# Nanobody substitutions against a UPF0225 protein

The target was the UPF0225 protein SAMN02745752_01786, from Gammaproteobacteria. The site addressed by the nanobody consisted mainly of strands near its C-terminus and neighbouring loops.

Target sequence: MNHQPIPCPCGSGKNLANCCQPLHQGEAARTPEQLMRSRYSAYVLQLADYLLDTWHPETRPKGMNFIDNPDWQKLEVLSSGQQGTRGQVHFKAWYTTPKGLRCLEEKSGFIKQKGRWYYHSGLILEP

Starting nanobody: EVQLLESGGGEVQPGGSLRLSCAASGFLYHMLPSSWYRQAPGKQREWVSVITAHNSTEYAESVKGRFTISRDNAKNTLYLQMSSLRAEDTAVYYCAKSTRTVFSRSESDILYWGQGTLVTVKP

In silico complex, binder last:
């Protein structure tokens, strides 16, 4: 019996060790939403290699850093779904600034190839 | 707050060169296409060039072969190297960041604009 006190940053209500961490360690996401939650947790934990490895090669950046990484507070998944090898997740990611709480809202697209989901592209929504 | 700040504009003779810079703040803008636009006096703003997060580049026909877009992700800085400048290149140049992670030429897909830097090519 393993008691992990660290809640998963993705807000699932599970401990990290039983939620996103297995995916960070190599387990394939079963759904676009699971992948998206694991990638959100990777932004919180600054896991650059995981983010790049789960990015579709067509759209993968050459590299990344976390210089201006927001102080992420919570993730709110508004909807998700899949049809064949395509997936979609609509979410809000909340973060704090000196001026208060702010929100990043994205409609993300995912592609499944060779049994693994990859983040492909997204539309960022702003008021 | 997210801000884009252009620099490097100025006056130059025909055939000359300038290098524009755009300093960006905001983590997510590594992952968004970065673009240059320009607006000549009395004209509509037009797209000049784009570089994607995957380092794919495209150029407007009017500048192809003369302008080079690049970026330095370690410094969050976008560049436009302009050479063989002509009078018709005179404009305020703007850097821009898209709302989409893949490129579209539509201004409606631009999330943030810089304040602009003036380039004047003397006749």
């Amino acid at each position: 019996m393993n008691h992990q006190p660290i809640p998963c940053p993705c807000g699932s209500g599970k401990n990290l060790a039983n939620c996103c961490q297995p995916l960070h360690q190599g387990e394939a996401a079963r759904t676009p939403e699971q992948l998206m939650r694991s990638r959100y947790s990777a932004y919180v934990l600054q896991l650059a290699d995981y983010l790049l490895d789960t990015w579709h090669p067509e759209t993968r950046p050459k590299g990344m850093n976390f210089i201006d990484n927001p102080d992420w507070q919570k993730l709110e998944v508004l909807s998700s779904g899949q049809q064949g090898t395509r997936g979609q997740v609509h979410f809000k990611a909340w973060y704090t600034t000196p001026k208060g709480l702010r929100c990043l809202e994205e409609k993300s697209g995912f592609i499944k190839q060779k049994g693994r989901w990859y983040y492909h592209s997204g539309l960022i929504l702003e008021p | 707050e997210v801000q884009l700040l252009e620099s490097g504009g100025g006056e130059v003779q025909p055939g000359g060169s300038l290098r524009l810079s755009c300093a960006a703040s905001g983590f997510l803008y590594h992952m968004l296409p970065s673009s240059w636009y320009r607006q000549a006096p009395g004209k509509q703003r037009e797209w000049v060039s784009v570089i994607t997060a995957h380092n794919s580049t495209e150029y407007a026909e009017s500048v192809k072969g003369r302008f080079t877009i690049s970026r330095d992700n370690a410094k969050n800085t976008l560049y436009l190297q302009m050479s063989s400048l002509r009078a018709e290149d005179t404009a305020v140049y703007y850097c821009a960041k898209s709302t989409r992670t893949v490129f579209s030429r539509s201004e409606s897909d631009i999330l943030y604009w810089g304040q602009g830097t003036l380039v004047t090519v003397k006749p």

All structures and binding outcomes described here were computed, and none was measured in a laboratory. Residues are numbered sequentially along each chain, without an antibody numbering scheme.

At the start, the binder's CDR1 lay against target W55, P70, L104 and I124, and CDR2 met the target loop from R60 to K62. CDR3 formed backbone hydrogen bonds with target G122 and I124. Each variant was made from, and compared with, the best design so far, called the working design.

## V102Q

The CDR3 substitution V102Q came out behind in the prediction. The valine had only grazed target T59 and S121, and the glutamine variant could not be placed with confidence. A longer, polar side chain may fit poorly here, though such light contacts explain little.

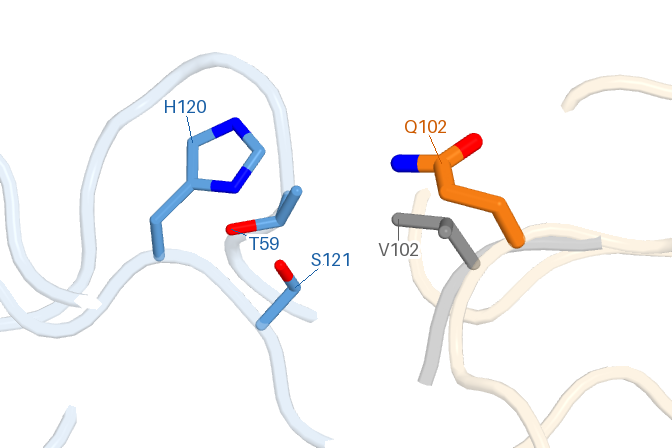
V102Q near target T59, H120 and S121, with the old side chain in gray, the new one in orange and target residues in blue. These views use one predicted model apiece and draw its polar contacts as dashes; the text counts only contacts that most of the models share.

## F27L

F27L, in CDR1, gave a poorer predicted binder. The phenylalanine had rested on target P70, and no reliable pose emerged with leucine. Aromatic rings often stack well on proline, so hydrophobicity alone may not have been enough.

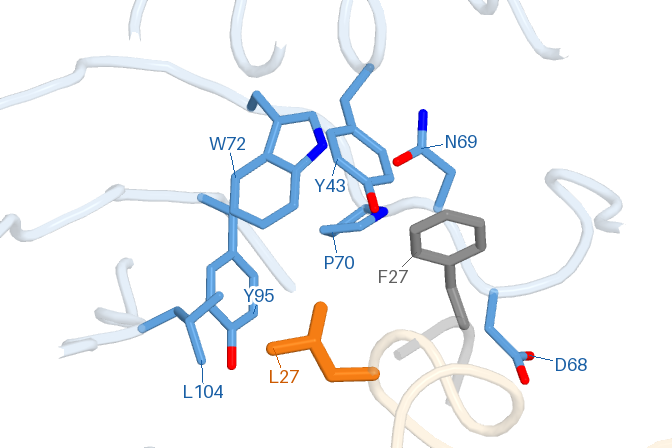
F27L with target P70 and nearby Y43, W72, Y95 and L104.

## F27W and V102L

Combining F27W in CDR1 with V102L in CDR3 had a strongly negative predicted effect. The binding geometry became uncertain, leaving the fate of the contacts with target P70, T59 and S121 unknown. Both side chains grew, so crowding is plausible, but neither substitution was tested alone.

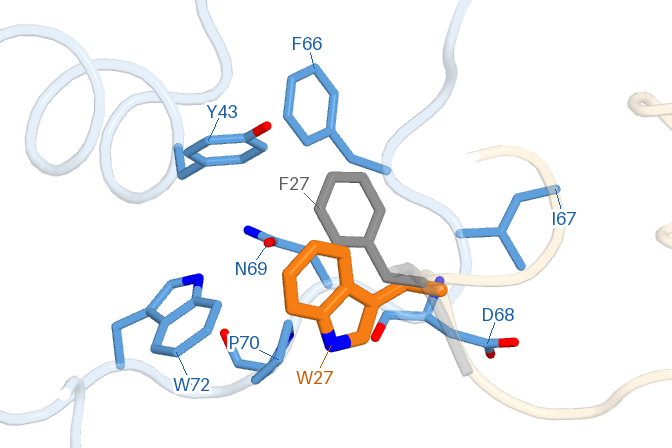
F27W near target F66, P70 and W72, with the variant overlaid on the earlier design's pose.

## Y112L

With Y112L in CDR3, the variant fell far behind in the prediction. The tyrosine had made only marginal contact with target E126, and the leucine variant had no dependable pose. That contact does not explain so large a loss; the ring may instead have supported the binder's own loop.

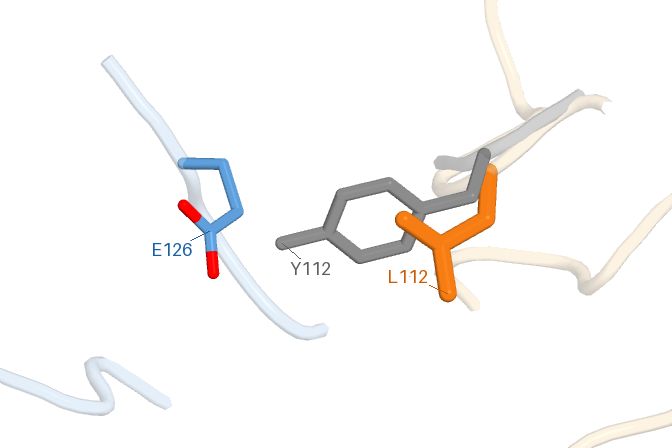
Y112L beside target E126, superimposed on the earlier design's pose.

## N55V and T101H

N55V in CDR2 and T101H in CDR3 together made a much poorer predicted binder, so the starting sequence remained the working design. Binder N55 had leaned on target K62. Binder T101 had sat against target G122, forming a backbone-to-backbone hydrogen bond and a second bond from its side chain.

The variant could not be positioned reliably. A histidine ring may be too bulky so close to the target strand, although N55V could also have contributed.

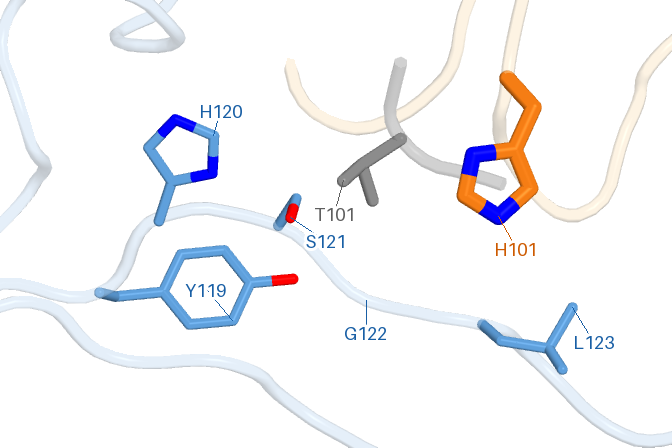
T101H along target Y119 to L123, overlaid on the earlier design's pose.

## H30F and M31Y

The adjacent CDR1 substitutions H30F and M31Y came out ahead in the prediction. Binder H30 had touched and hydrogen-bonded to target N65, whereas F30 settled against target Y43, W55 and M64. Binder Y31 kept the methionine's contact with target W55 and added a hydrogen bond to target E106. Elsewhere, binder L111 gained contact with target I124.

Phenylalanine plausibly suited that aromatic and sulfur-containing patch, while tyrosine offered both a ring for packing and a hydroxyl for the carboxylate. The gain belongs to the pair, and both were carried forward.

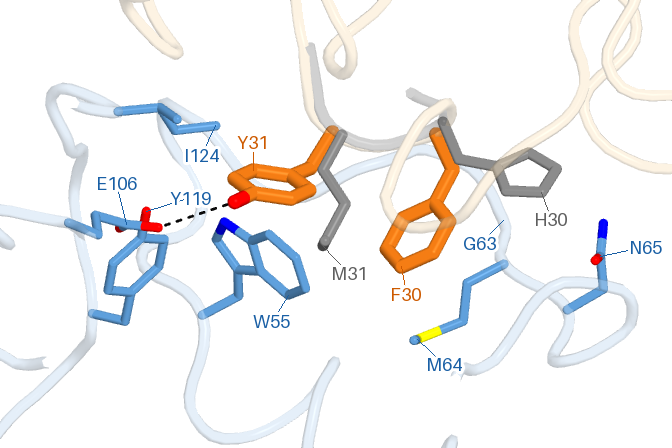
H30F and M31Y with target W55, M64, N65 and E106.

## A53W

The predicted effect of A53W, in CDR2, was strongly negative. Alanine had fitted against target P61 while its backbone hydrogen-bonded to that of target K62. No trustworthy pose was found with tryptophan, whose large ring probably could not fit where the two backbones approached so closely.

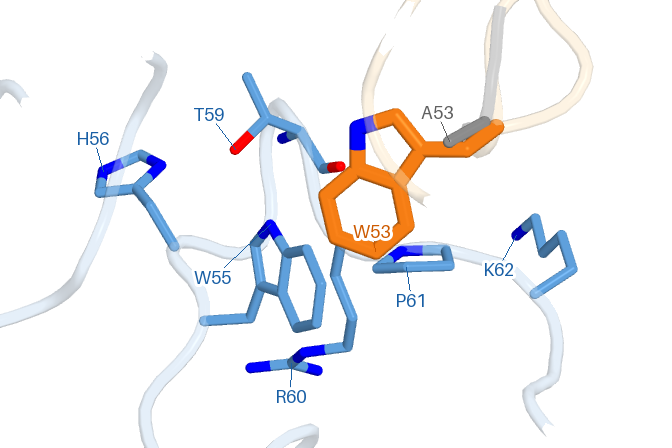
A53W near target W55, P61 and K62, laid onto the earlier design's pose.

## L111S

L111S, in CDR3, produced a far poorer predicted binder. Leucine had packed against target I124 and E126, and the serine variant's placement was uncertain. A small, polar side chain presumably could not supply the same nonpolar surface.

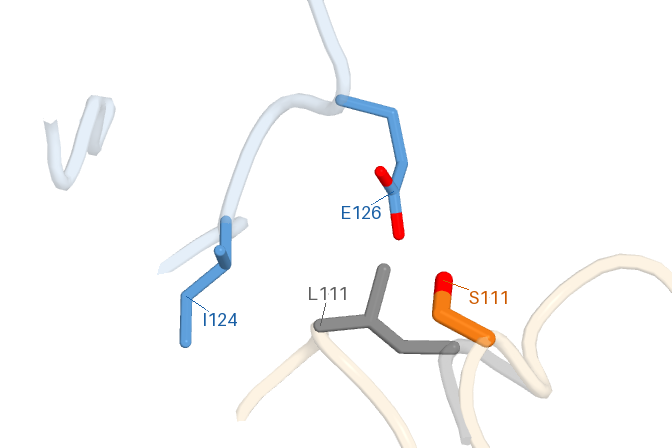
L111S beside target I124 and E126, superimposed on the earlier design's pose.

## T99R

The variant carrying T99R in CDR3 came out far ahead in the prediction. Threonine had contributed a backbone hydrogen bond with target I124. Arginine preserved it, added another to the same residue's backbone, and lay against target L123. Binder T101 also gained contact with target S121, while binder L111 lost contact with target E126.

Arginine combines a long aliphatic stem with hydrogen-bond donors, which probably let it both pack and bond along this strand. No salt bridge was seen. T99R joined the working design.

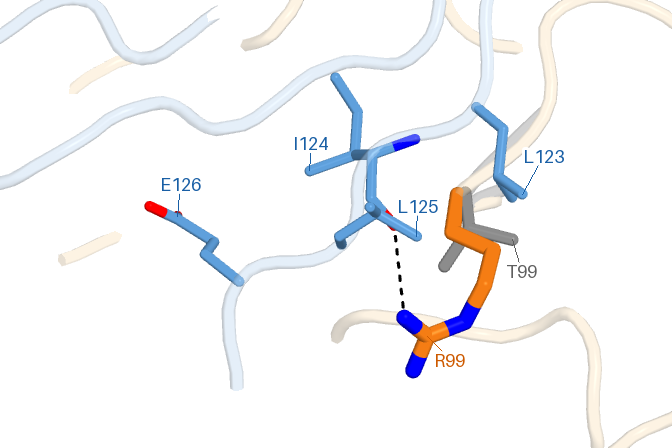
T99R alongside target L123, I124, L125 and E126.

## Y29I and T101K

Pairing Y29I in CDR1 with T101K in CDR3 had a large negative effect in the prediction. In the working design, binder Y29 covered target L104 and I124, and binder T101 fitted against target S121 and G122. The variant yielded no convincing pose. Losing the ring, forcing a long charged side chain against the strand, or both could have been responsible.

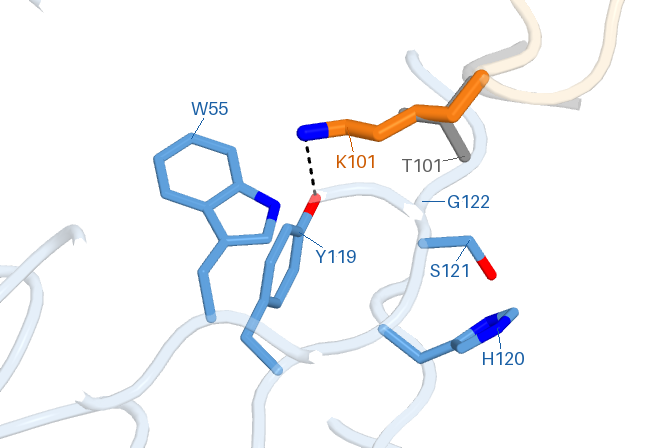
T101K with target W55 and Y119 to G122.

## L111F

L111F, in CDR3, came out behind in the prediction. Both leucine and phenylalanine touched target I124, so the contacts do not explain the difference. Taken with L111S, the result suggests a preference for a medium-sized aliphatic side chain, and leucine was retained.

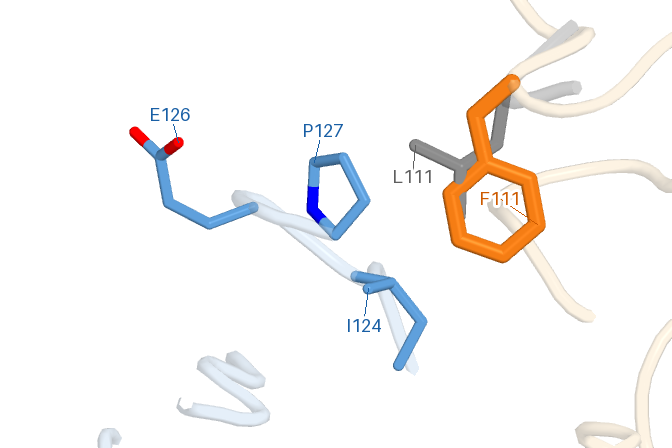
L111F near target I124, E126 and P127.

## T101V

T101V, in CDR3, gave a better predicted binder. Valine gave up the threonine side chain's hydrogen bond to target G122 but kept the bond between the backbones. It still touched target S121 and G122, and now reached target T59 as well.

The two residues have nearly the same branched shape, with a methyl replacing the hydroxyl. Compact packing therefore seems to have mattered more than the extra hydrogen bond. T101V was carried forward.

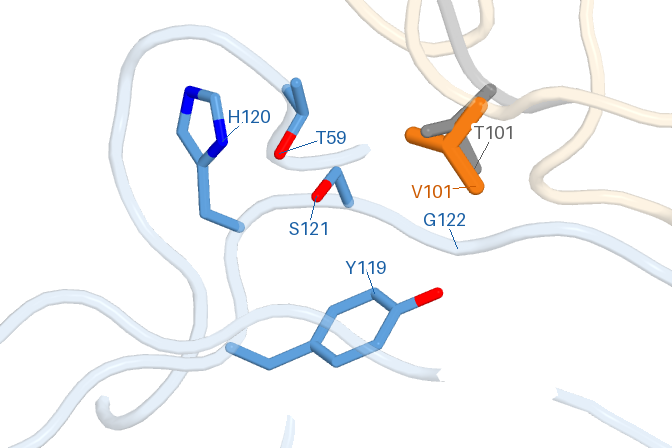
T101V with target T59 and Y119 to G122.

## F30V

F30V, in CDR1, left the variant far behind in the prediction. Phenylalanine had spanned target Y43, W55, P61 and M64, and with valine the complex could not be modelled confidently. Valine is also hydrophobic, but was probably too short to fill this patch.

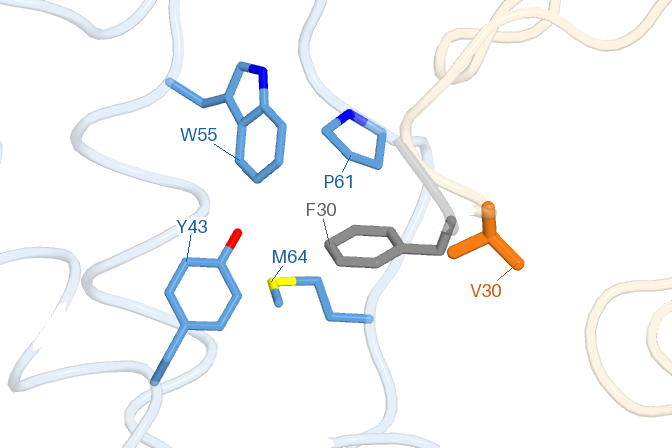
F30V among target Y43, W55, P61 and M64, overlaid on the earlier design's pose.

## F30I and H54Y

F30I in CDR1 with H54Y in CDR2 made a much poorer predicted binder. In place of the phenylalanine's broad packing, isoleucine only brushed target P61, G63 and N65. Binder Y54 rested on target T59, as the histidine had. The pose shifted, separating binder L28 from target Y95 and binder Y29 from target L104 and I124.

The result agrees with F30V in suggesting that the ring anchored CDR1, although an effect of H54Y cannot be excluded.

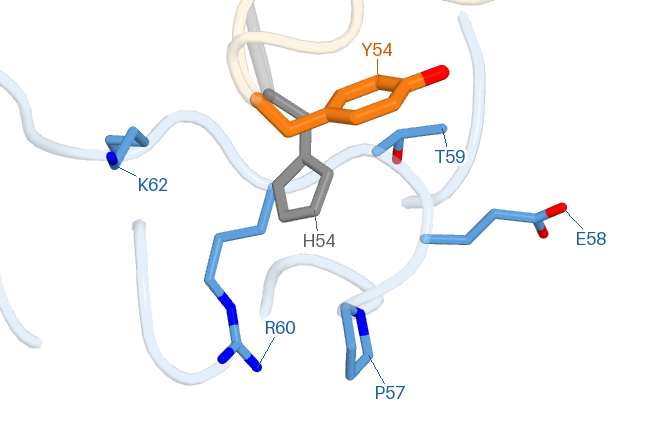
H54Y beside target P57, E58, T59, R60 and K62.

## Y29E

For Y29E, in CDR1, the predicted effect was strongly negative. Tyrosine had lain across target L104 and I124, and the glutamate variant gave no reliable arrangement. Placing a carboxylate against these nonpolar side chains would probably cost both packing and hydration.

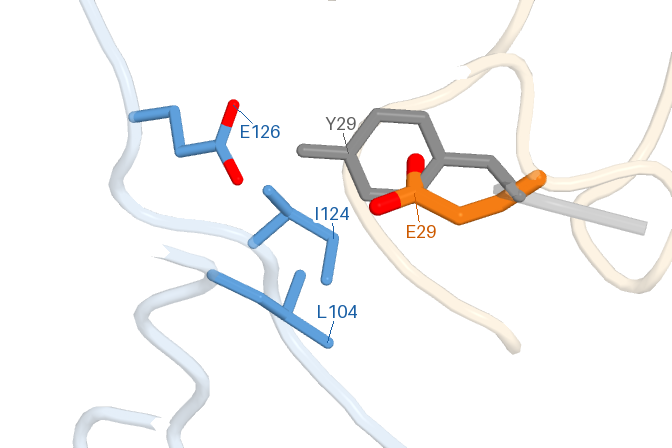
Y29E near target L104, I124 and E126, laid onto the earlier design's pose.

## R99N

R99N, in CDR3, came out far behind in the prediction. Arginine had run along target L123 and I124 and hydrogen-bonded to the latter's backbone, while the asparagine variant's pose was unresolved. Asparagine can also donate hydrogen bonds but, like threonine, probably lacked the reach for the same packing.

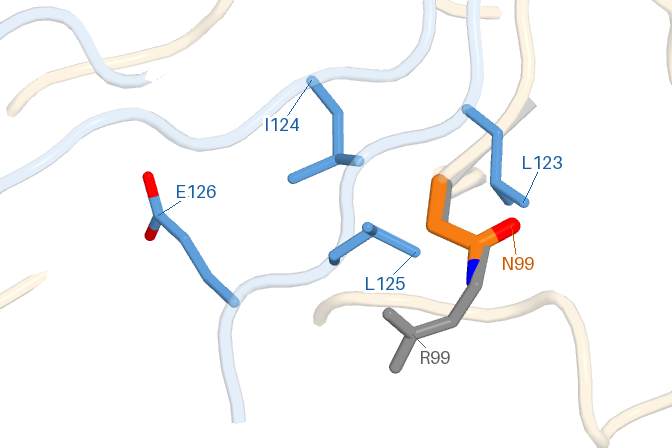
R99N alongside target L123 to E126, superimposed on the earlier design's pose.

## The final design

The best design overall carried H30F, M31Y, T99R and T101V. It was a far better predicted binder than the starting nanobody, and its interface was modelled with confidence.

Final sequence: EVQLLESGGGEVQPGGSLRLSCAASGFLYFYLPSSWYRQAPGKQREWVSVITAHNSTEYAESVKGRFTISRDNAKNTLYLQMSSLRAEDTAVYYCAKSRRVVFSRSESDILYWGQGTLVTVKP

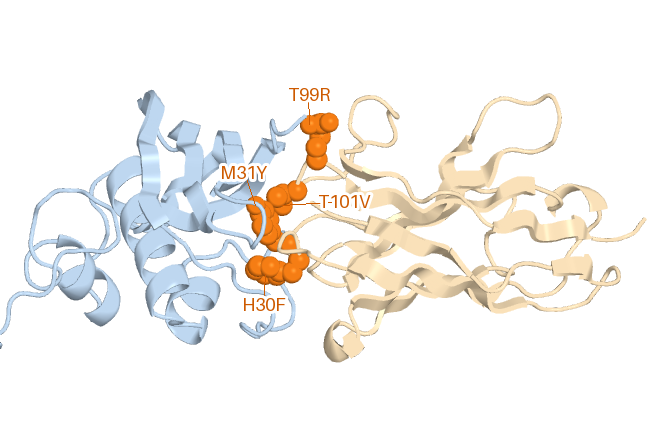
The whole final complex, with the target in pale blue, the binder in pale orange and side chains that differ from the start as orange spheres.

## What this target wants from a binder

The predictions favor an aromatic, largely hydrophobic CDR1. Binder F30 covered target Y43, W55, P61 and M64, binder Y29 covered target L104 and I124, and binder Y31 linked target W55 and E106. Binder L28 and L32 added packing on either side.

In CDR3, they favor backbone pairing with target G122 and I124, supported by a long arginine at binder position 99, a compact valine at 101 and leucine at 111. In CDR2, they favor keeping the small A53 against the target loop.

The choices to avoid, according to the predictions, are branched aliphatic residues at binder position 30, a negative charge at 29, a large ring at 53, short polar residues at 99, and serine or phenylalanine at 111. Large residues at 101 are suspect, though they were tested only alongside other substitutions. Binder F27, V102 and Y112 were not prominent in the final interface, yet every variant that replaced them was a poorer predicted binder, so sparse contact did not mean that a position was free to change.